# Redesigning a minibinder against phosphoribosyl-AMP cyclohydrolase

The target is phosphoribosyl-AMP cyclohydrolase from *Chloroherpeton thalassium*.

Target sequence: MKESEGIDVKLMDIVRFDKNGLIPAITQDYETGKVLMLAYMNKESLEVTLKERKACYWSRSRQELWLKGATSGNFQEVMQISIDCDADAILLKVKQKGGACHVGYYSCFYRQVENDNSSLSICDKLVFDAEEVYGKSNKK

Starting binder: GVSGADRRELRRLSREVIRLYRKFEGLKADPGASEKERRETQLAHVLAIIELETFARKVGVSREPLARKIWAAA

The predicted pose of the binder on its target:
């Protein structure tokens, strides 16, 4: 396979991982621009994401790879990858079916702080039944 | 439709996903397990999931029901 002539960009050489080997990743809907979630990647999960065009994160709490959609079958297909000006954050633009949130919302940012700063309201729609997809144990 | 050969390949790929999942879970539960082997097994498991998904998409099998079957078997 021919490489692109005159361009040899090694993303892994320019991204700045933090002191824990992590870089934040913001995931956005490719078609609507809606912000879906914020998660983290390490070198390995970023390499999987780049090679396979499926969003793979690093779970800080579980200390393991987190291939988004592996349980549900609703992967996040990566259409574009960008880095911020300091190269210390990644933006993924994805196509997804179902939702980014374990609770069942399309976006993990489904709660809005009201103008009085005293309450939350739901600002997104449920798109799947979390019990049907993950079983009762995931509700804990 | 899905041919007999395609169904056999789906079963083969699904069994590999389950095998690697169980191997990885076993390594996580083993305090003496090598971190290198644990990480390599998880990577292999992730790649096996992606291979199965890629093949399922190619042959027109719905990914949500397939994922539910695999997860239930694990």
């Amino acid at each position: 396979m021919k490489e692109s002539e005159g361009i040899d960009v090694k993303l892994m050489d320019i991204v700045r991982f933090d002191k824990n080997g992590l870089i934040p990743a913001i995931t956005q809907d490719y078609e609507t621009g809606k912000v879906l979630m914020l998660a983290y990647m390490n070198k390995e999960s970023l390499e999987v994401t780049l090679k396979e065009r499926k969003a793979c994160y690093w779970s800080r709490s579980r200390q393991e790879l987190w291939l988004k959609g592996a349980t549900s079958g609703n992967f996040q297909e990566v259409m574009q990858i960008s880095i911020d000006c300091d190269a210390d954050a990644i933006l993924l633009k994805v196509k997804q079916k179902g939702g980014a949130c374990h609770v069942g919302y399309y976006s993990c940012f489904y709660r809005q702080v009201e103008n009085d700063n005293s309450s939350l309201s739901i600002c997104d729609k449920l798109v799947f039944d979390a019990e049907e997809v993950y079983g009762k144990s995931n509700k804990k | 439709g899905v041919s007999g050969a395609d169904r056999r390949e789906l079963r083969r790929l699904s069994r590999e996903v389950i095998r690697l999942y169980r191997k990885f879970e076993g390594l996580k539960a083993d305090p003496g397990a090598s971190e290198k082997e644990r990480r390599e097994t998880q990577l292999a498991h992730v790649l096996a999931i992606i291979e199965l998904e890629t093949f399922a998409r190619k042959v027109g099998v719905s990914r949500e029901p397939l994922a539910r079957k695999i997860w239930a078997a694990a």

All structures and binding outcomes here are computed predictions, not measurements.

## Design 1: K28Y

The starting binder is our first template, the best design so far. Its K28, on helix 1, forms a salt bridge with target E64 near target R62. Once K28Y is introduced, the binder is predicted to become far weaker. No reliable bound structure emerges, so losing the charge pair is only a possible explanation.

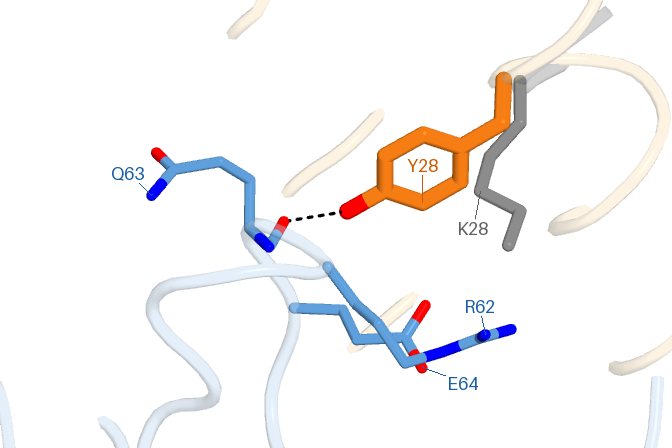
K28Y beside target R62 and E64, with the old side chain gray, the new one orange and target residues blue. Throughout, dashed lines are the polar contacts of just the one model drawn; the text counts only contacts that most of the models share.

## Design 2: E53I and W71F

Binder E53, on helix 2, touches target K54 and F75 near the like-charged E77; W71, on helix 3, rests against target T71. Per the model, this pair probably leaves recognition intact. I53 meets target G73 and F75, and F71 meets target A70 and T71. Binder I49 and I50 lose some packing, perhaps cancelling any benefit.

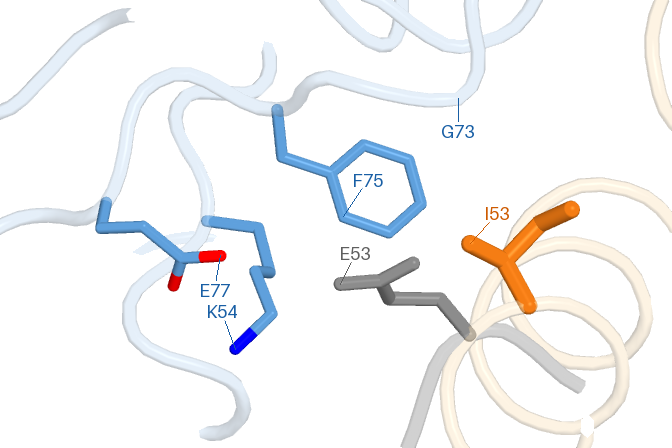
E53I with target K54, G73, F75 and E77.

## Design 3: Q42N

Binder Q42, on helix 2, touches target E64 and L65 and hydrogen-bonds to the L65 backbone. The predicted outcome of Q42N is a more stable complex, and it becomes the template. Asparagine keeps these contacts with one methylene fewer, so it may sacrifice less flexibility on binding.

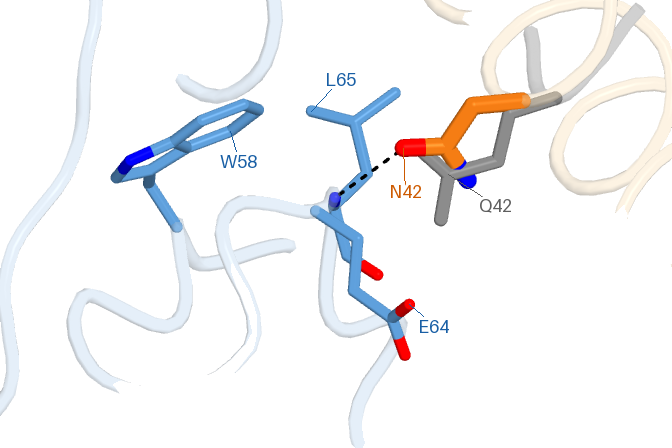
Q42N with target W58, E64 and L65.

## Design 4: V46Y

Binder V46, on helix 2, sits against target L65 and L67. With V46Y, predicted binding goes down sharply. Tyrosine additionally reaches target W66 and A70 and hydrogen-bonds to the L65 backbone, but binder I49 loses target L67. The ring probably crowds a patch that valine already fits.

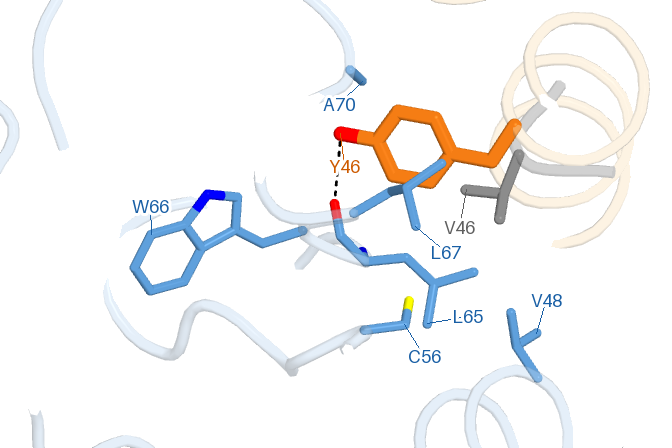
V46Y with target L65, W66, L67 and A70.

## Design 5: L43I, I49M and A67V

Binder L43 touches target L65, I49 touches target L67, A70 and F75, and A67 touches target S72. Together, the substitutions seem to diminish modelled affinity. I43 keeps its partner and V67 adds target T71, but M49 loses target F75. That lost hydrophobic contact may matter, though no substitution is tested alone.

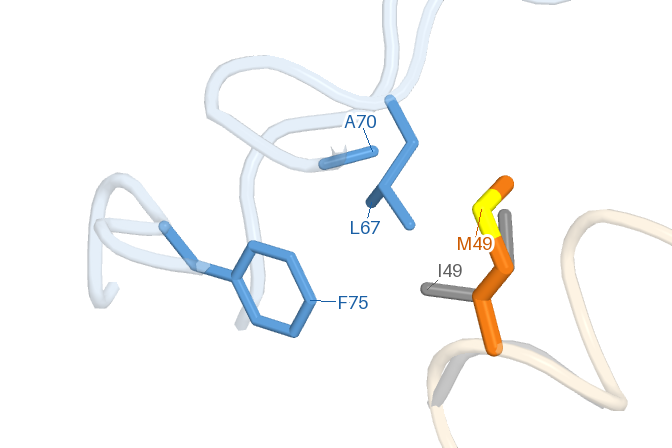
I49M with target L67, A70 and F75.

## Design 6: N42W and W71M

Binder N42 bonds to the target's L65 backbone, while W71 leans on target T71. Once both substitutions are introduced, the binder is expected to become much weaker. W42 keeps the bond and M71 adds target V133 and Y134, but binder F24 and K28 lose target E64. Bulk at position 42 may push helix 1 away.

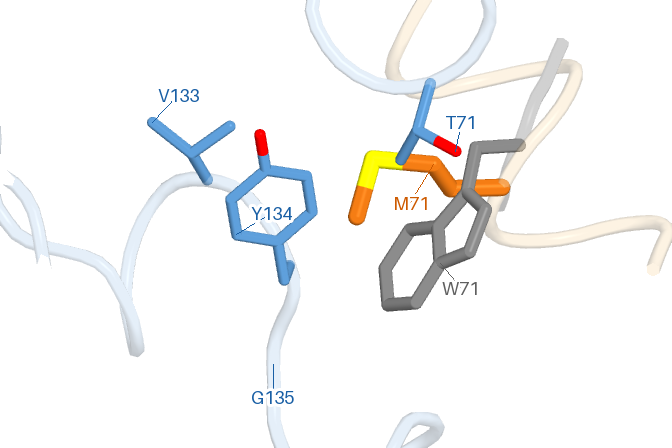
W71M with target T71, V133 and Y134.

## Design 7: R57K

Binder R57, on helix 2, pairs with target E77 near the positive target K54. Per the model, R57K probably leaves recognition as it was, and the template stays. Lysine makes no lasting contact, suggesting that the salt bridge is dispensable or offset by the nearby repulsion.

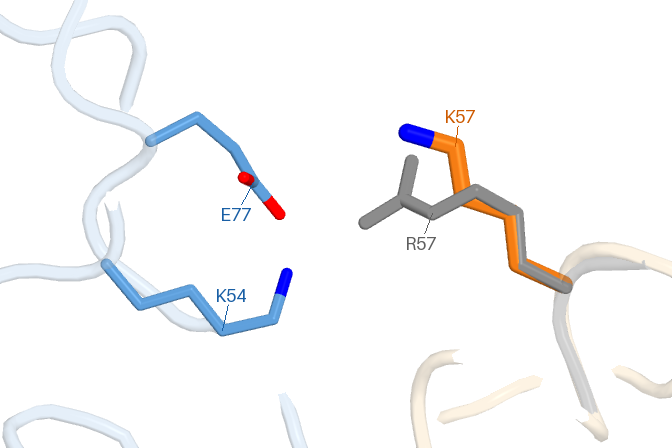
R57K with target K54 and E77.

## Design 8: N42Y and A67T

Binder N42 lies against target E64 and L65, and A67 against target S72. The computed outcome of this pair is a greatly destabilized complex. Without a dependable bound structure, contacts cannot explain it, although another large ring at position 42 suggests crowding.

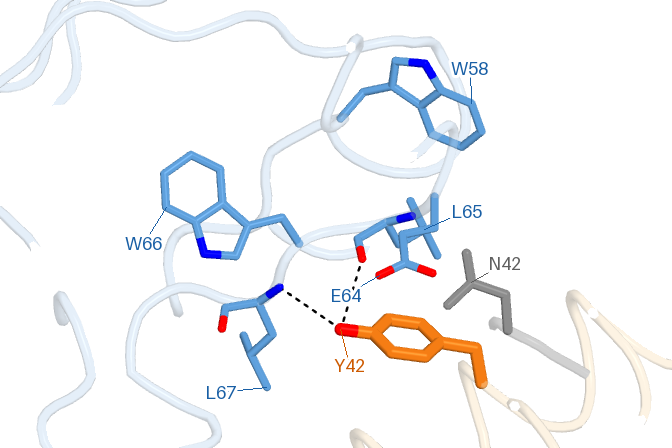
N42Y with target W58, E64 and L65.

## Design 9: F24H, R63H and R68N

Binder F24 touches target E64, R63 touches target G73 and pairs with target E77, and R68 has no regular partner. With these substitutions, predicted binding stays put. H24 retains its contact, H63 meets target G73 and F75, and N68 remains free. The new packing may compensate for the lost salt bridge.

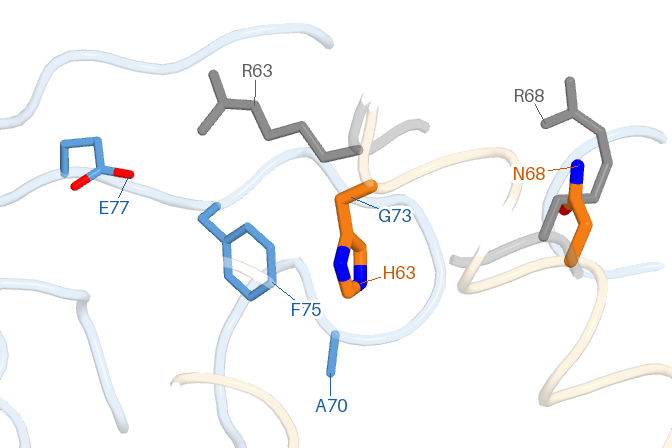
R63H and R68N with target G73, F75 and E77.

## Design 10: E64W

The binder's own E64, on helix 3, hydrogen-bonds to target N74 and pairs with target K97. E64W seems to leave predicted affinity intact. Tryptophan bonds to the target's A70 backbone and covers its S72, G73 and F75, apparently an even trade for the old polar contacts.

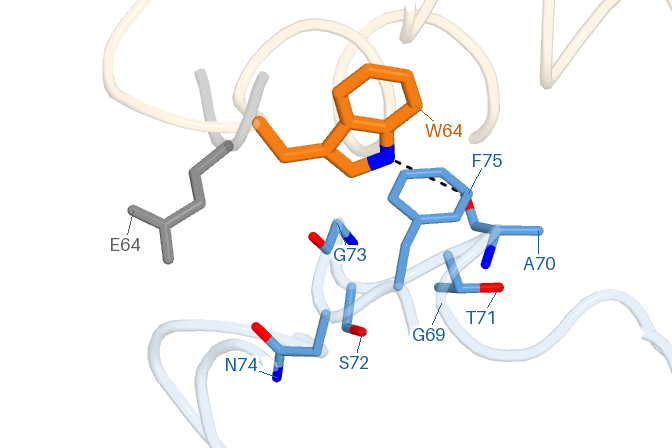
Binder E64W with target A70, S72, G73 and F75.

## Design 11: R57K and R63V

Both binder arginines form salt bridges with target E77. Once they are replaced, the modelled binder is neither tighter nor weaker. K57 stays near target K54 and V63 touches target G73. Neither pairs with target E77, which suggests those bridges contribute little overall.

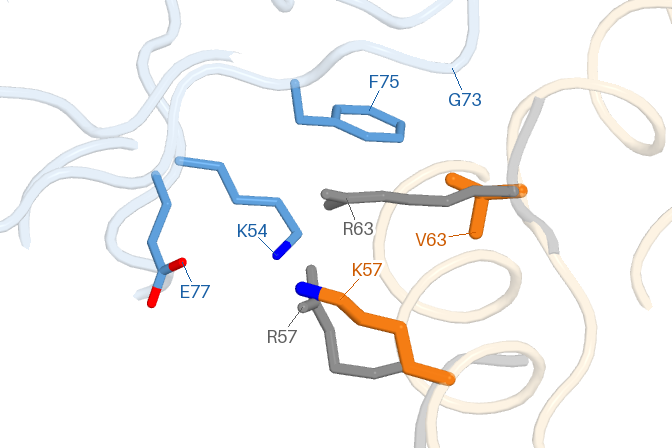
R63V and R57K with target K54, G73 and E77.

## Design 12: E53Y and R57K

Binder E53 touches target K54 and F75 and lies near target E77, the partner of binder R57. Per the model, this pair probably enhances recognition, and both substitutions join the template. Y53 lies against target S72, G73 and F75, while K57 has no stable contact. Since R57K alone is neutral, tyrosine likely drives the gain. Isoleucine also removes the charge in design 2, without a net benefit, so the ring's fit against this loop may be what counts.

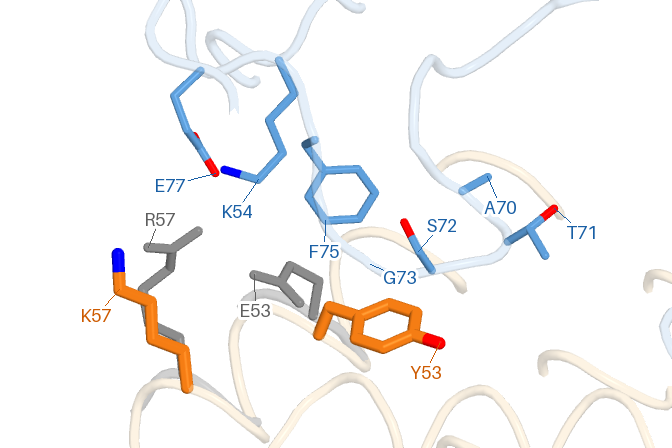
E53Y and R57K with target S72, G73, F75 and E77.

## Design 13: R63D and W71T

In this template, binder R63 and W71 hydrogen-bond to the backbones of target G73 and T71, respectively. The predicted outcome of replacing both is a less stable complex. The shorter side chains only graze the loop, and binder I49 loses target F75. Reduced loop coverage, or an acid near target E77, could be responsible.

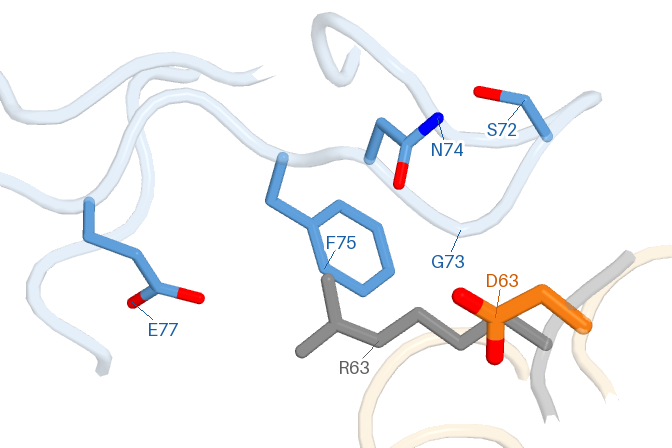
R63D with target S72, G73, N74 and E77.

## Design 14: F24H, N42Q and W71F

Binder F24, N42 and W71 contact target E64, L65 and T71, respectively. With these substitutions, computed binding drops steeply. All three keep those partners, though F71 lacks tryptophan's hydrogen bond and binder E25 nears the like-charged target E64. Undoing Q42N plausibly contributes, but the contacts hardly explain so large a loss.

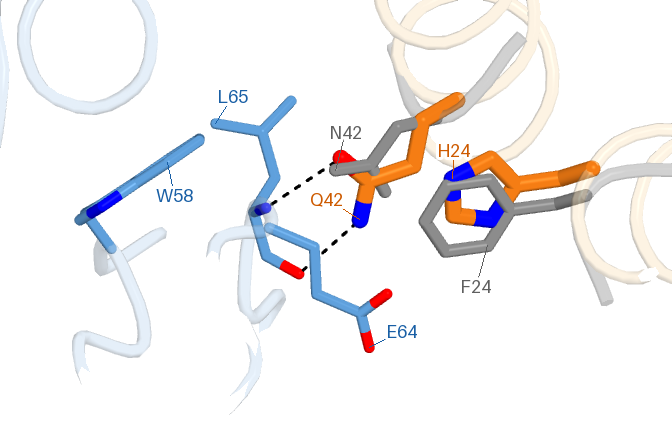
N42Q and F24H with target W58, E64 and L65.

## Design 15: R38S, R63T and A72N

Binder R38 hydrogen-bonds to the backbone of target R62 and Q63, binder R63 bonds to that of target G73, and A72 has no regular partner. The substitutions seem to preserve predicted affinity. S38 and N72 make no lasting contact, and T63 merely brushes the loop. Binder K57 now engages target G73 and E77, possibly compensating.

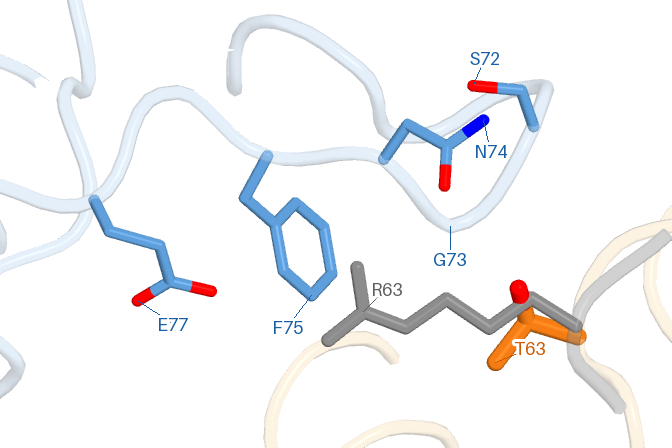
R63T with target S72, G73 and N74.

## Design 16: L13Q, Y21I and E51R

Binder L13 and Y21, on helix 1, and E51, on helix 2, make no persistent target contact. Once all three are replaced, the binder is predicted to become tighter, and this design becomes the template. The new residues also stay off the interface, but binder Y53 gains packing and a backbone hydrogen bond at target A70, and binder E64 bonds to target N74. The effect may be indirect, through a shift in the helices, and no single substitution can be credited.

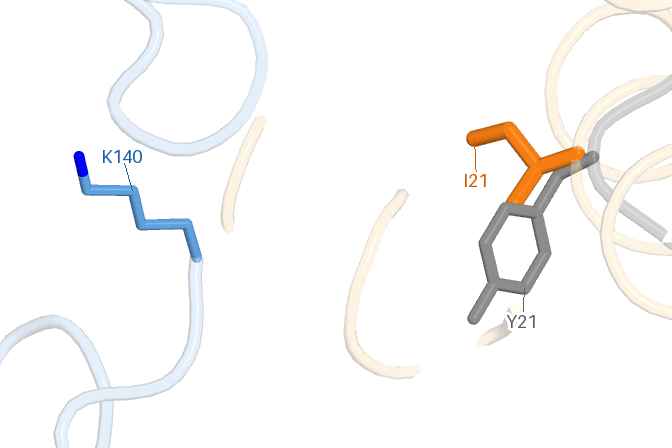
Y21I with target K140.

## Design 17: F24Y

Binder F24 rests against target E64. Per the model, F24Y probably leaves recognition unchanged, so the template stays. Tyrosine adds a hydrogen bond to that glutamate, which may only repay the cost of displacing water.

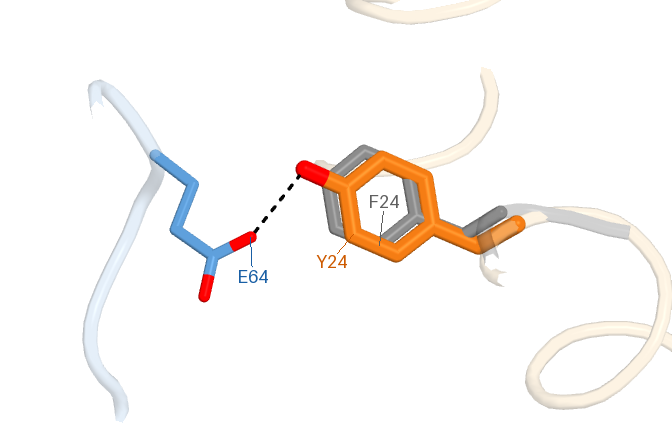
F24Y with target E64.

## The final design

Design 16 is the best overall, with far better predicted binding than the start. It carries L13Q, Y21I, Q42N, E51R, E53Y and R57K.

Final binder: GVSGADRRELRRQSREVIRLIRKFEGLKADPGASEKERRETNLAHVLAIIRLYTFAKKVGVSREPLARKIWAAA

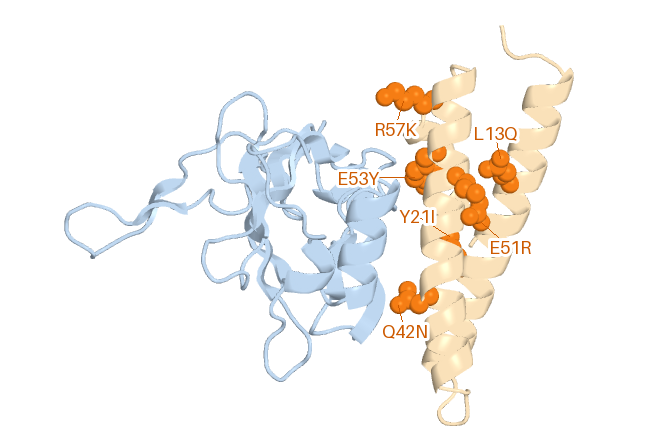
The final complex, with the target pale blue, the binder pale orange and side chains that differ from the start as orange spheres.

## What this target wants from a binder

The predictions favor an interface centered on binder helix 2. Position 42 suits a short amide, asparagine, bonded to the target's L65 backbone. Aliphatic L43, V46, I49 and I50 cover the patch around target L65 and L67, and tyrosine at 53 fits the target loop from A70 to F75.

On the flanks, the predictions favor a ring at binder position 24 and lysine at 28, both facing target E64. They also support keeping W71 against target T71, although it is never replaced alone. Binder positions 57, 63 and 64 are more tolerant, and substitutions outside the interface can help.

Avoid tyrosine at binder positions 28 and 46. Large rings at 42, and R63D with W71T, also fare poorly in the model, though only combinations test them. Extra contacts alone do not ensure better predicted binding, especially when neighboring residues lose theirs.